# Changing a minibinder against methanesulfonate monooxygenase

The target is bacterial methanesulfonate monooxygenase.

Target sequence: MKEWIMNADRIAIEELIYQTCTALDQNDYSEFLGLCNEHFEYKVSAFSPEIKKDMTWLDHDRAEIEELFNTLPKHNSDRAPLTRNAVVYRVDFDSGKKQANVVTALQIFKTNLNGGATQVFAVGKYYDTVSLDGQGPTLVKRHVKLDTRDLGWGYHVPF

Starting binder sequence: QNYRNQKDYKIDPDGDVIEDDGQVEEGAIPITILVLVKKQDKATVDRVHKAADKFVKELAKKFKGTDQTVYVAVQVWKV

All structures and effects described here come from computational prediction, not measurement, and real binding may differ.

Trial 1. With Q1→E + D20→Q + L36→Y in the binder, predicted binding is unchanged. On the third strand, Y36 rests against target I51 and M55 just as the leucine did, so this nonpolar patch seems to have room for a ring. In the loops, E1 only grazes the target, and Q20 loosens the hold D20 had on target W153. Binder D21 gains a salt bridge to target R79 and new backbone hydrogen bonds form, but there is no net benefit. The starting design remains the baseline.

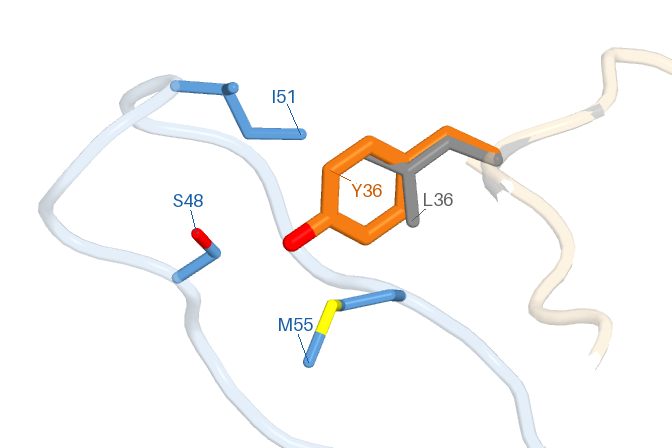
L36→Y near target I51 and M55, with the old side chain in gray, the new one in orange and target residues in blue. Here and below, any dashes link polar atoms that lie close in one sampled model; the description keeps to bonds found in a majority of the models.

Trial 2. D8→I + T32→Y + W77→T is predicted to destabilize the complex severely, and no reliable binding pose emerges. In the baseline, binder D8 hydrogen-bonds to target G154 and H156, and T32 to target D150. On the fourth strand, W77 spreads across target A46, M55, T56, W57 and L151. Isoleucine cannot make side-chain hydrogen bonds, and threonine is too small to cover for an indole ring. Either loss could matter, as could the added bulk at 32. The changes are discarded.

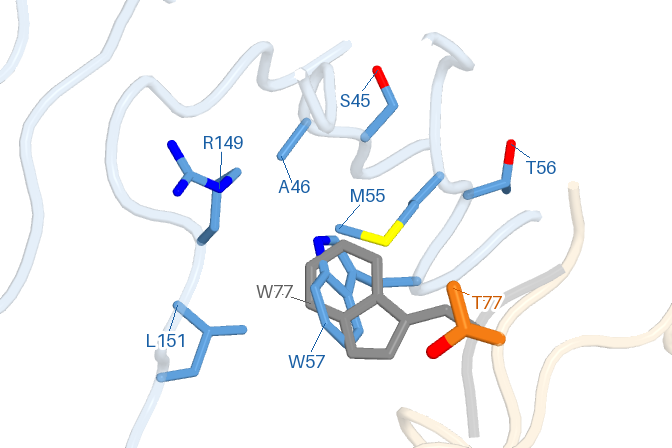
W77→T beside target A46, M55, T56, W57 and L151.

Trial 3. R4→Y + D8→A + W77→S sends computed binding sharply down, again with no dependable pose. Binder R4, in the N-terminal loop, hydrogen-bonds to target T71 and lies against target H75 and H156 in the baseline. Since this trial and the previous one both remove the D8 carboxylate and the W77 ring, suspicion falls on those two, though neither is tested alone. The baseline stands.

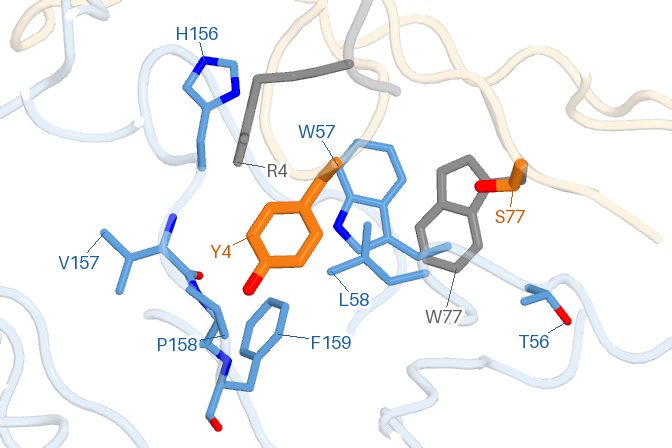
R4→Y and W77→S, with the variant laid onto the earlier pose, near target T56, W57, L58 and H156.

Trial 4. The Q1→E + L36→E + Y71→Q + V72→A variant is predicted to bind more weakly. Binder E36 still touches target M55 but loses I51, and a carboxylate is a poor partner for these greasy side chains. Q71 stays against target W153, though without tyrosine's aromatic face, while positions 1 and 72 make little or no contact either way. Thinner nonpolar packing is a plausible cause, and the set is dropped.

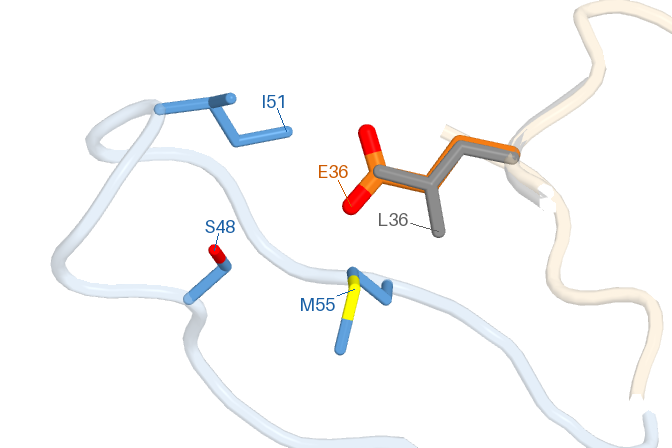
L36→E next to target S48, I51 and M55.

Trial 5. With Q1→R + Q6→E + Q75→H, the modelled interface improves. Binder position 1, previously without a steady partner, forms a salt bridge with target E67. On the fourth strand, binder H75 keeps the glutamine's packing on target W57 and L151 and also lies against G152, hydrogen-bonding to its backbone. Binder Q6 used to bond to that backbone, whereas E6, which cannot donate a side-chain hydrogen bond, keeps only the packing on target W57 and H156. The credit cannot be divided, and all three changes enter the baseline.

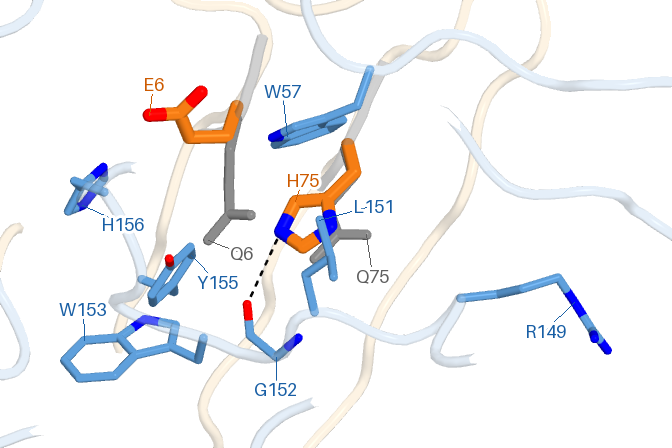
Q6→E and Q75→H around target W57, L151, G152 and H156.

Trial 6. Predicted binding is greatly reduced by R4→Q + N5→F + W77→I. Binder I77 reaches only target M55 and W57, giving up the tryptophan's contacts with S45, A46, T56 and L151. F5 packs against target W57 and L58 but cannot make asparagine's hydrogen bond to the W57 backbone. Binder E6, T32 and L36 also lose packing, and a new bond from Q4 to target H75 does not compensate. Being hydrophobic is probably not enough at 77, where breadth seems to count. The baseline is kept.

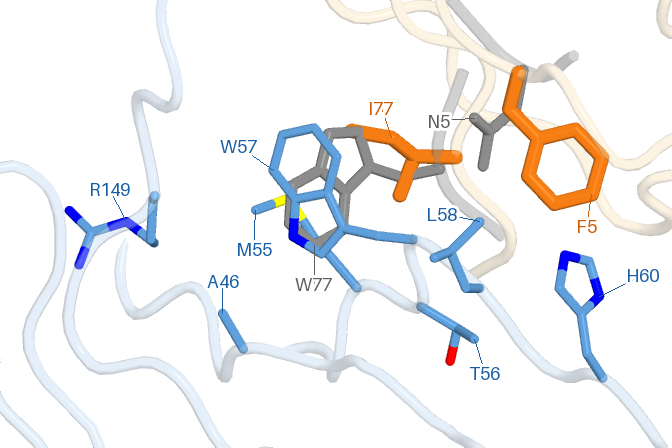
W77→I and N5→F near target A46, M55, T56, W57 and L58.

Trial 7. N2→H + D21→L + Q23→I leaves computed binding about level. All three are loop positions in the binder. H2 lies against target E67 as the asparagine did, L21 picks up target W153 while neighbouring D20 lets go of it, and I23 loses the glutamine's glancing contacts. The exchanges appear to cancel, and none is carried forward.

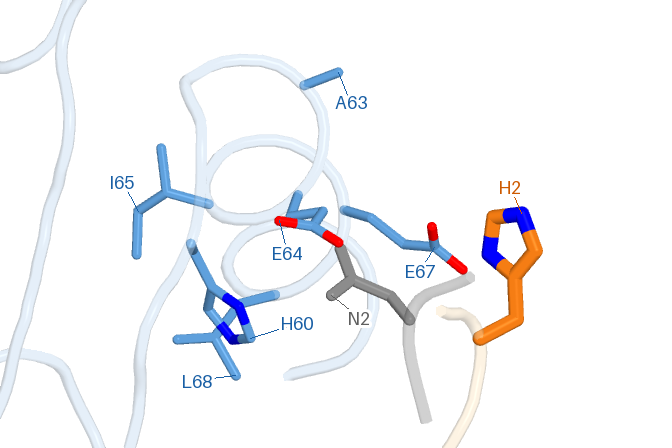
N2→H near target H60, E64, E67 and L68.

Trial 8. Predicted binding is also unchanged with R1→M + K38→D. Binder M1 gives up the salt bridge to target E67, but bonds to that residue through its backbone and packs against target H60. D38 removes a positive charge that sat near target K53, without finding a partner of its own. The salt bridge thus seems replaceable, at least in this combination. The baseline keeps R1 and K38.

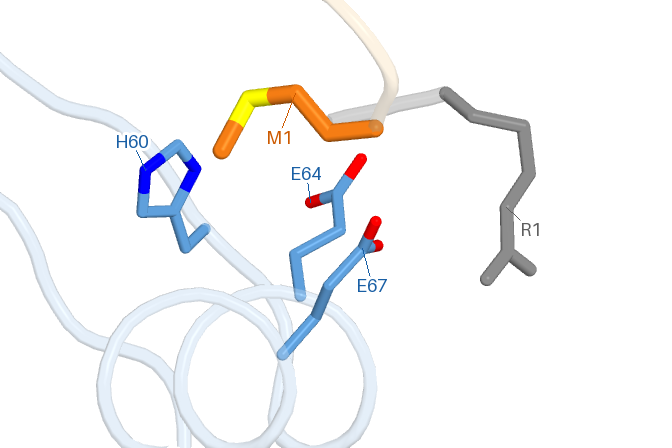
R1→M beside target H60, E64 and E67.

Trial 9. Computed binding goes down with N2→K + R4→M + D8→E + L34→Y. Binder K2 leaves target E67, and M4 loses the arginine's faint contact with target T71. However, E8 preserves the aspartate's contacts with target W153 and G154 and adds a hydrogen bond to S77, while Y34 settles against target R149 and D150. With gains alongside the losses, the contacts do not clearly explain the decline. The variant is set aside.

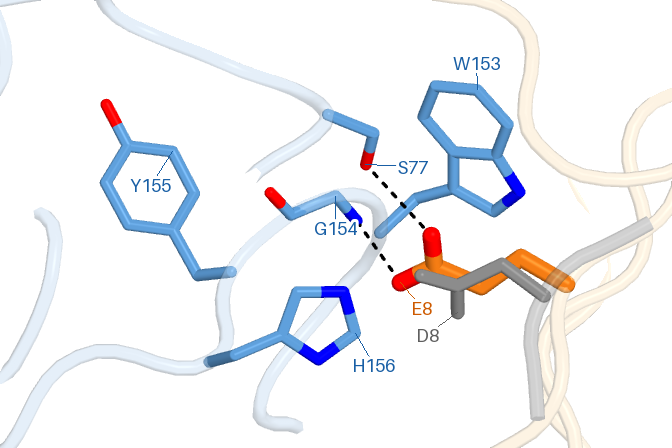
D8→E among target S77, W153, G154 and H156.

Trial 10. N5→F + D20→W + V24→W + H75→Y is predicted to destabilize the complex. Binder F5 again forfeits the hydrogen bond to the backbone of target W57. W20 loses touch with target W153, and W24 finds no partner beyond the one valine had. Y75 retains the hydrogen bond to target G152 but no longer packs against it, and binder W77 slips off target L151. The larger rings may disturb a close fit, and they are not adopted.

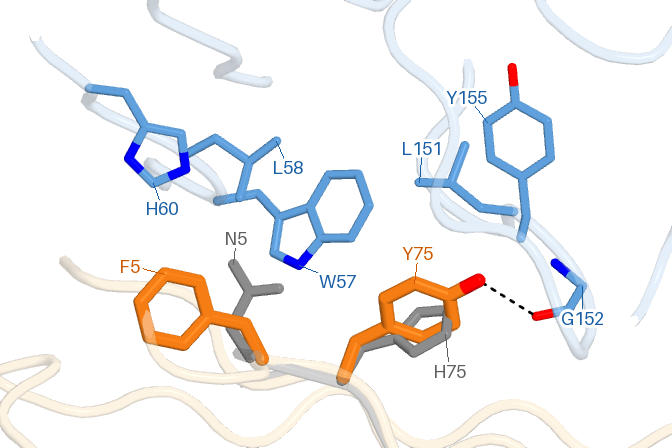
H75→Y and N5→F near target W57, L58, L151 and G152.

Trial 11. With D21→H + E26→Q + L36→F, the modelled interface deteriorates. Binder F36 keeps the leucine's partners, target I51 and M55, and position 26 has no steady contact in either form. H21 only brushes the target, while binder D20 loses its packing on target W153. Removing two negative charges from this loop might contribute, but the contacts offer no firm explanation. The baseline stays.

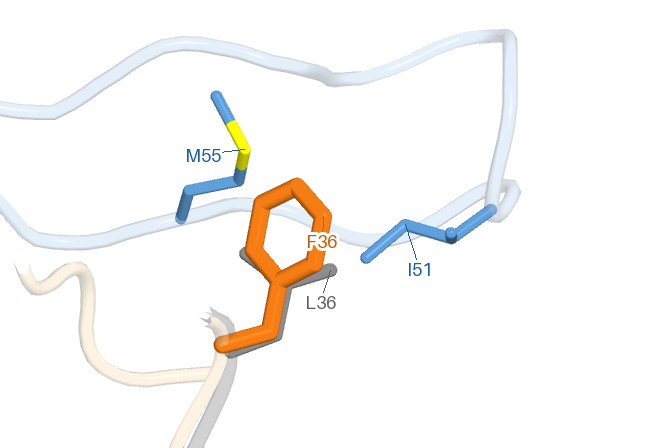
L36→F against target I51 and M55.

Trial 12. E19→N + Q40→R is predicted to stabilize the complex. Binder R40, in a loop, hydrogen-bonds to the backbone of target T56 and W57 just as the glutamine did, and position 19 makes no steady contact before or after. Elsewhere, binder Q23 gains a bond to the backbone of target L113, and D20 releases target W153. Both changes make the binder more positive, which may suit a target surface bearing acidic residues such as D59, although no new salt bridge appears. The pair joins the baseline.

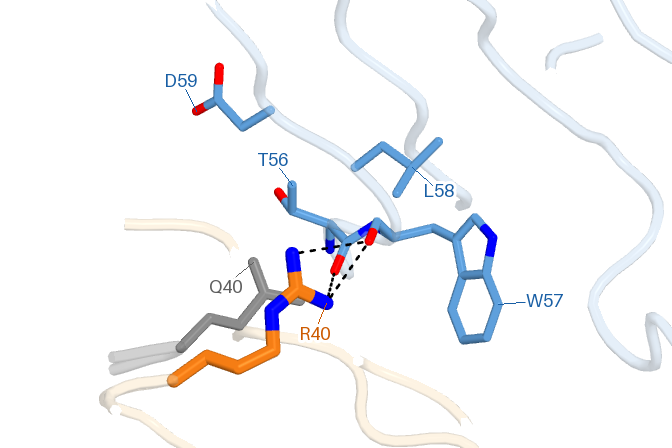
Q40→R alongside target T56, W57, L58 and D59.

Trial 13. Computed binding falls steeply with N2→D + E6→Q + G22→D + V72→P, and no trustworthy pose is found. In the baseline, binder N2, G22 and V72 only skim the target, while E6 packs against target W57 and H156. The damage may lie in the binder's own shape: proline at 72 removes a backbone hydrogen-bond donor from the fourth strand, and replacing glycine at 22 restricts a loop. The changes are discarded.

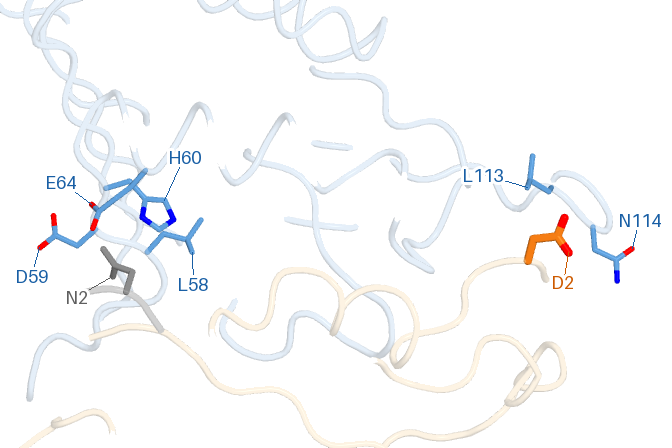
N2→D, with the variant laid onto the earlier pose, near target L58, D59, H60 and E64.

Trial 14. D8→V + Y9→M + R40→F + W77→M is predicted to bind far more weakly, and the complex has no reliable arrangement. Valine and phenylalanine cannot supply the side-chain hydrogen bonds that binder D8 makes to target G154 and R40 makes to target T56 and W57. Flexible methionine lacks the broad face of W77. Binder Y9 bonds to target W153 through its backbone, so its replacement is harder to judge. The baseline is retained.

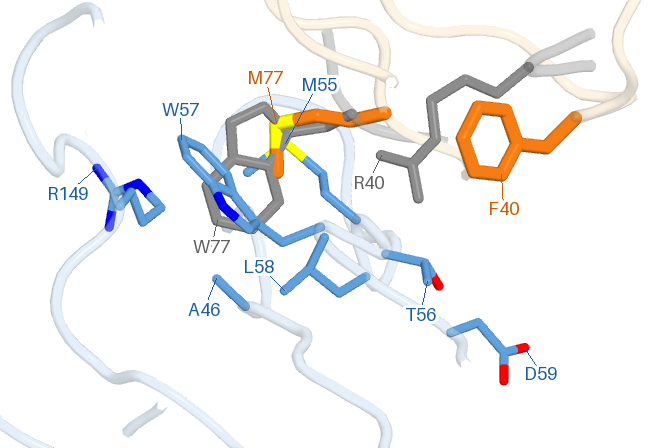
W77→M and R40→F near target A46, M55, T56 and W57.

Trial 15. L34→F + V76→I greatly reduces predicted binding. On the third strand, binder F34 packs against target R149 and D150, where leucine made only slight contact with M55 and R149. On the fourth, I76 grazes the target much as valine did. Binder Q23 loses its bond to target L113, but these modest shifts do not account for so large a fall. The pair is not kept.

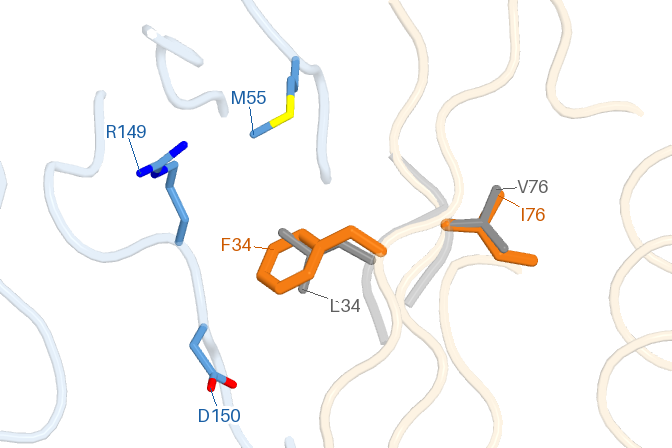
L34→F and V76→I, shown with target M55, R149 and D150.

Trial 16. Predicted binding is improved by E6→Q + I18→D + L34→F + D46→E. Binder Q6 keeps the packing on target W57 and H156, F34 again lies against target R149 and D150, and positions 18 and 46 have no steady target contact. Binder L36 loses target I51, but R1 now hydrogen-bonds to target H75, N76 and H156. This new seating of the N-terminus may underlie the gain, though no single change can be credited. Since F34 and Q6 are tolerated here, V76→I becomes the likelier culprit in trial 15, and E6→Q an unlikely one in trial 13. All four changes enter the baseline.

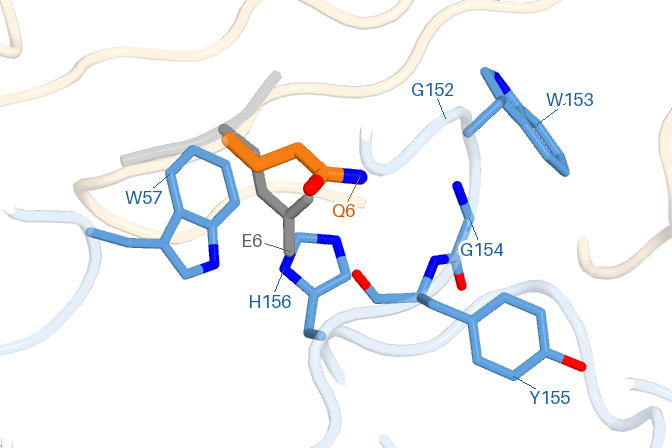
E6→Q near target W57, G152 and H156.

Trial 17. With R1→Q + R40→Q + H75→Q, the modelled interface deteriorates markedly. Each change restores a starting residue. Binder Q1 merely brushes target E67, abandoning the arginine's bonds to target H75, N76, S77 and H156, and binder N2 and Y3 lose their holds too. Binder Q75 keeps target L151 but loses W57 and G152, although Q6 takes over the bond to G152. Q40 preserves the arginine's hydrogen bonds, so the visible losses point toward positions 1 and 75. The baseline stands.

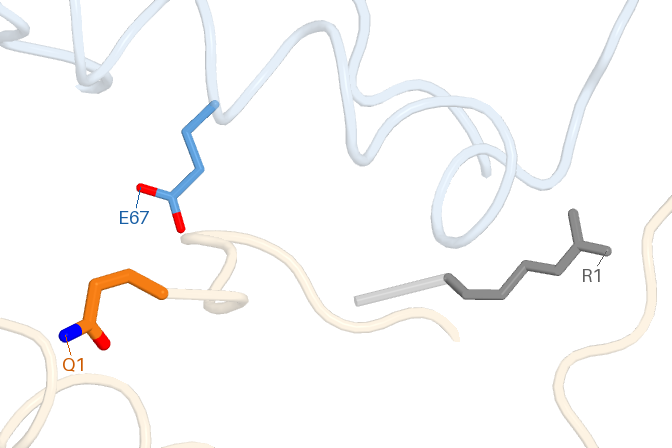
R1→Q near target E67, with the earlier binder laid onto the new pose.

The best design overall is that of trial 16, which has a confidently modelled interface and is predicted to bind far more tightly than the start. It carries Q1→R + I18→D + E19→N + L34→F + Q40→R + D46→E + Q75→H, with position 6 back to glutamine.

Final binder sequence: RNYRNQKDYKIDPDGDVDNDDGQVEEGAIPITIFVLVKKRDKATVERVHKAADKFVKELAKKFKGTDQTVYVAVHVWKV

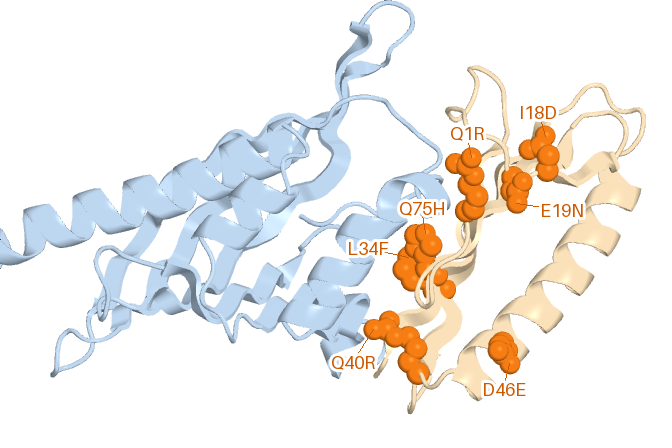
The whole final complex, with the target in pale blue, the binder in pale orange and side chains that differ from the start as orange spheres.

Against this target, the predictions favor a broad aromatic side chain at binder position 77, covering target A46, M55, T56, W57 and L151, with histidine at 75 fitting against target G152. Hydrogen bonds to the target's backbone surround this core, so they favor asparagine at 5, aspartate at 8 and a long donor such as arginine at 40, while the backbone of binder K78 pairs with target T56. Target W153 is cradled by binder D8, V24, Y71 and A73. At the edges, the preferred design has R1 and Y3 against target H75, T32 and F34 against target D150, and leucine at 36 against target M55.

The predictions argue against shrinking W77, stripping the hydrogen-bonding groups from 5 and 8, placing a charge at 36, or adding large rings to loops simply for bulk. Proline at 72 and isoleucine at 76 also deserve caution, even though those positions hardly touch the target. Every trial combines changes, so these preferences are inferred from patterns and remain untested one residue at a time.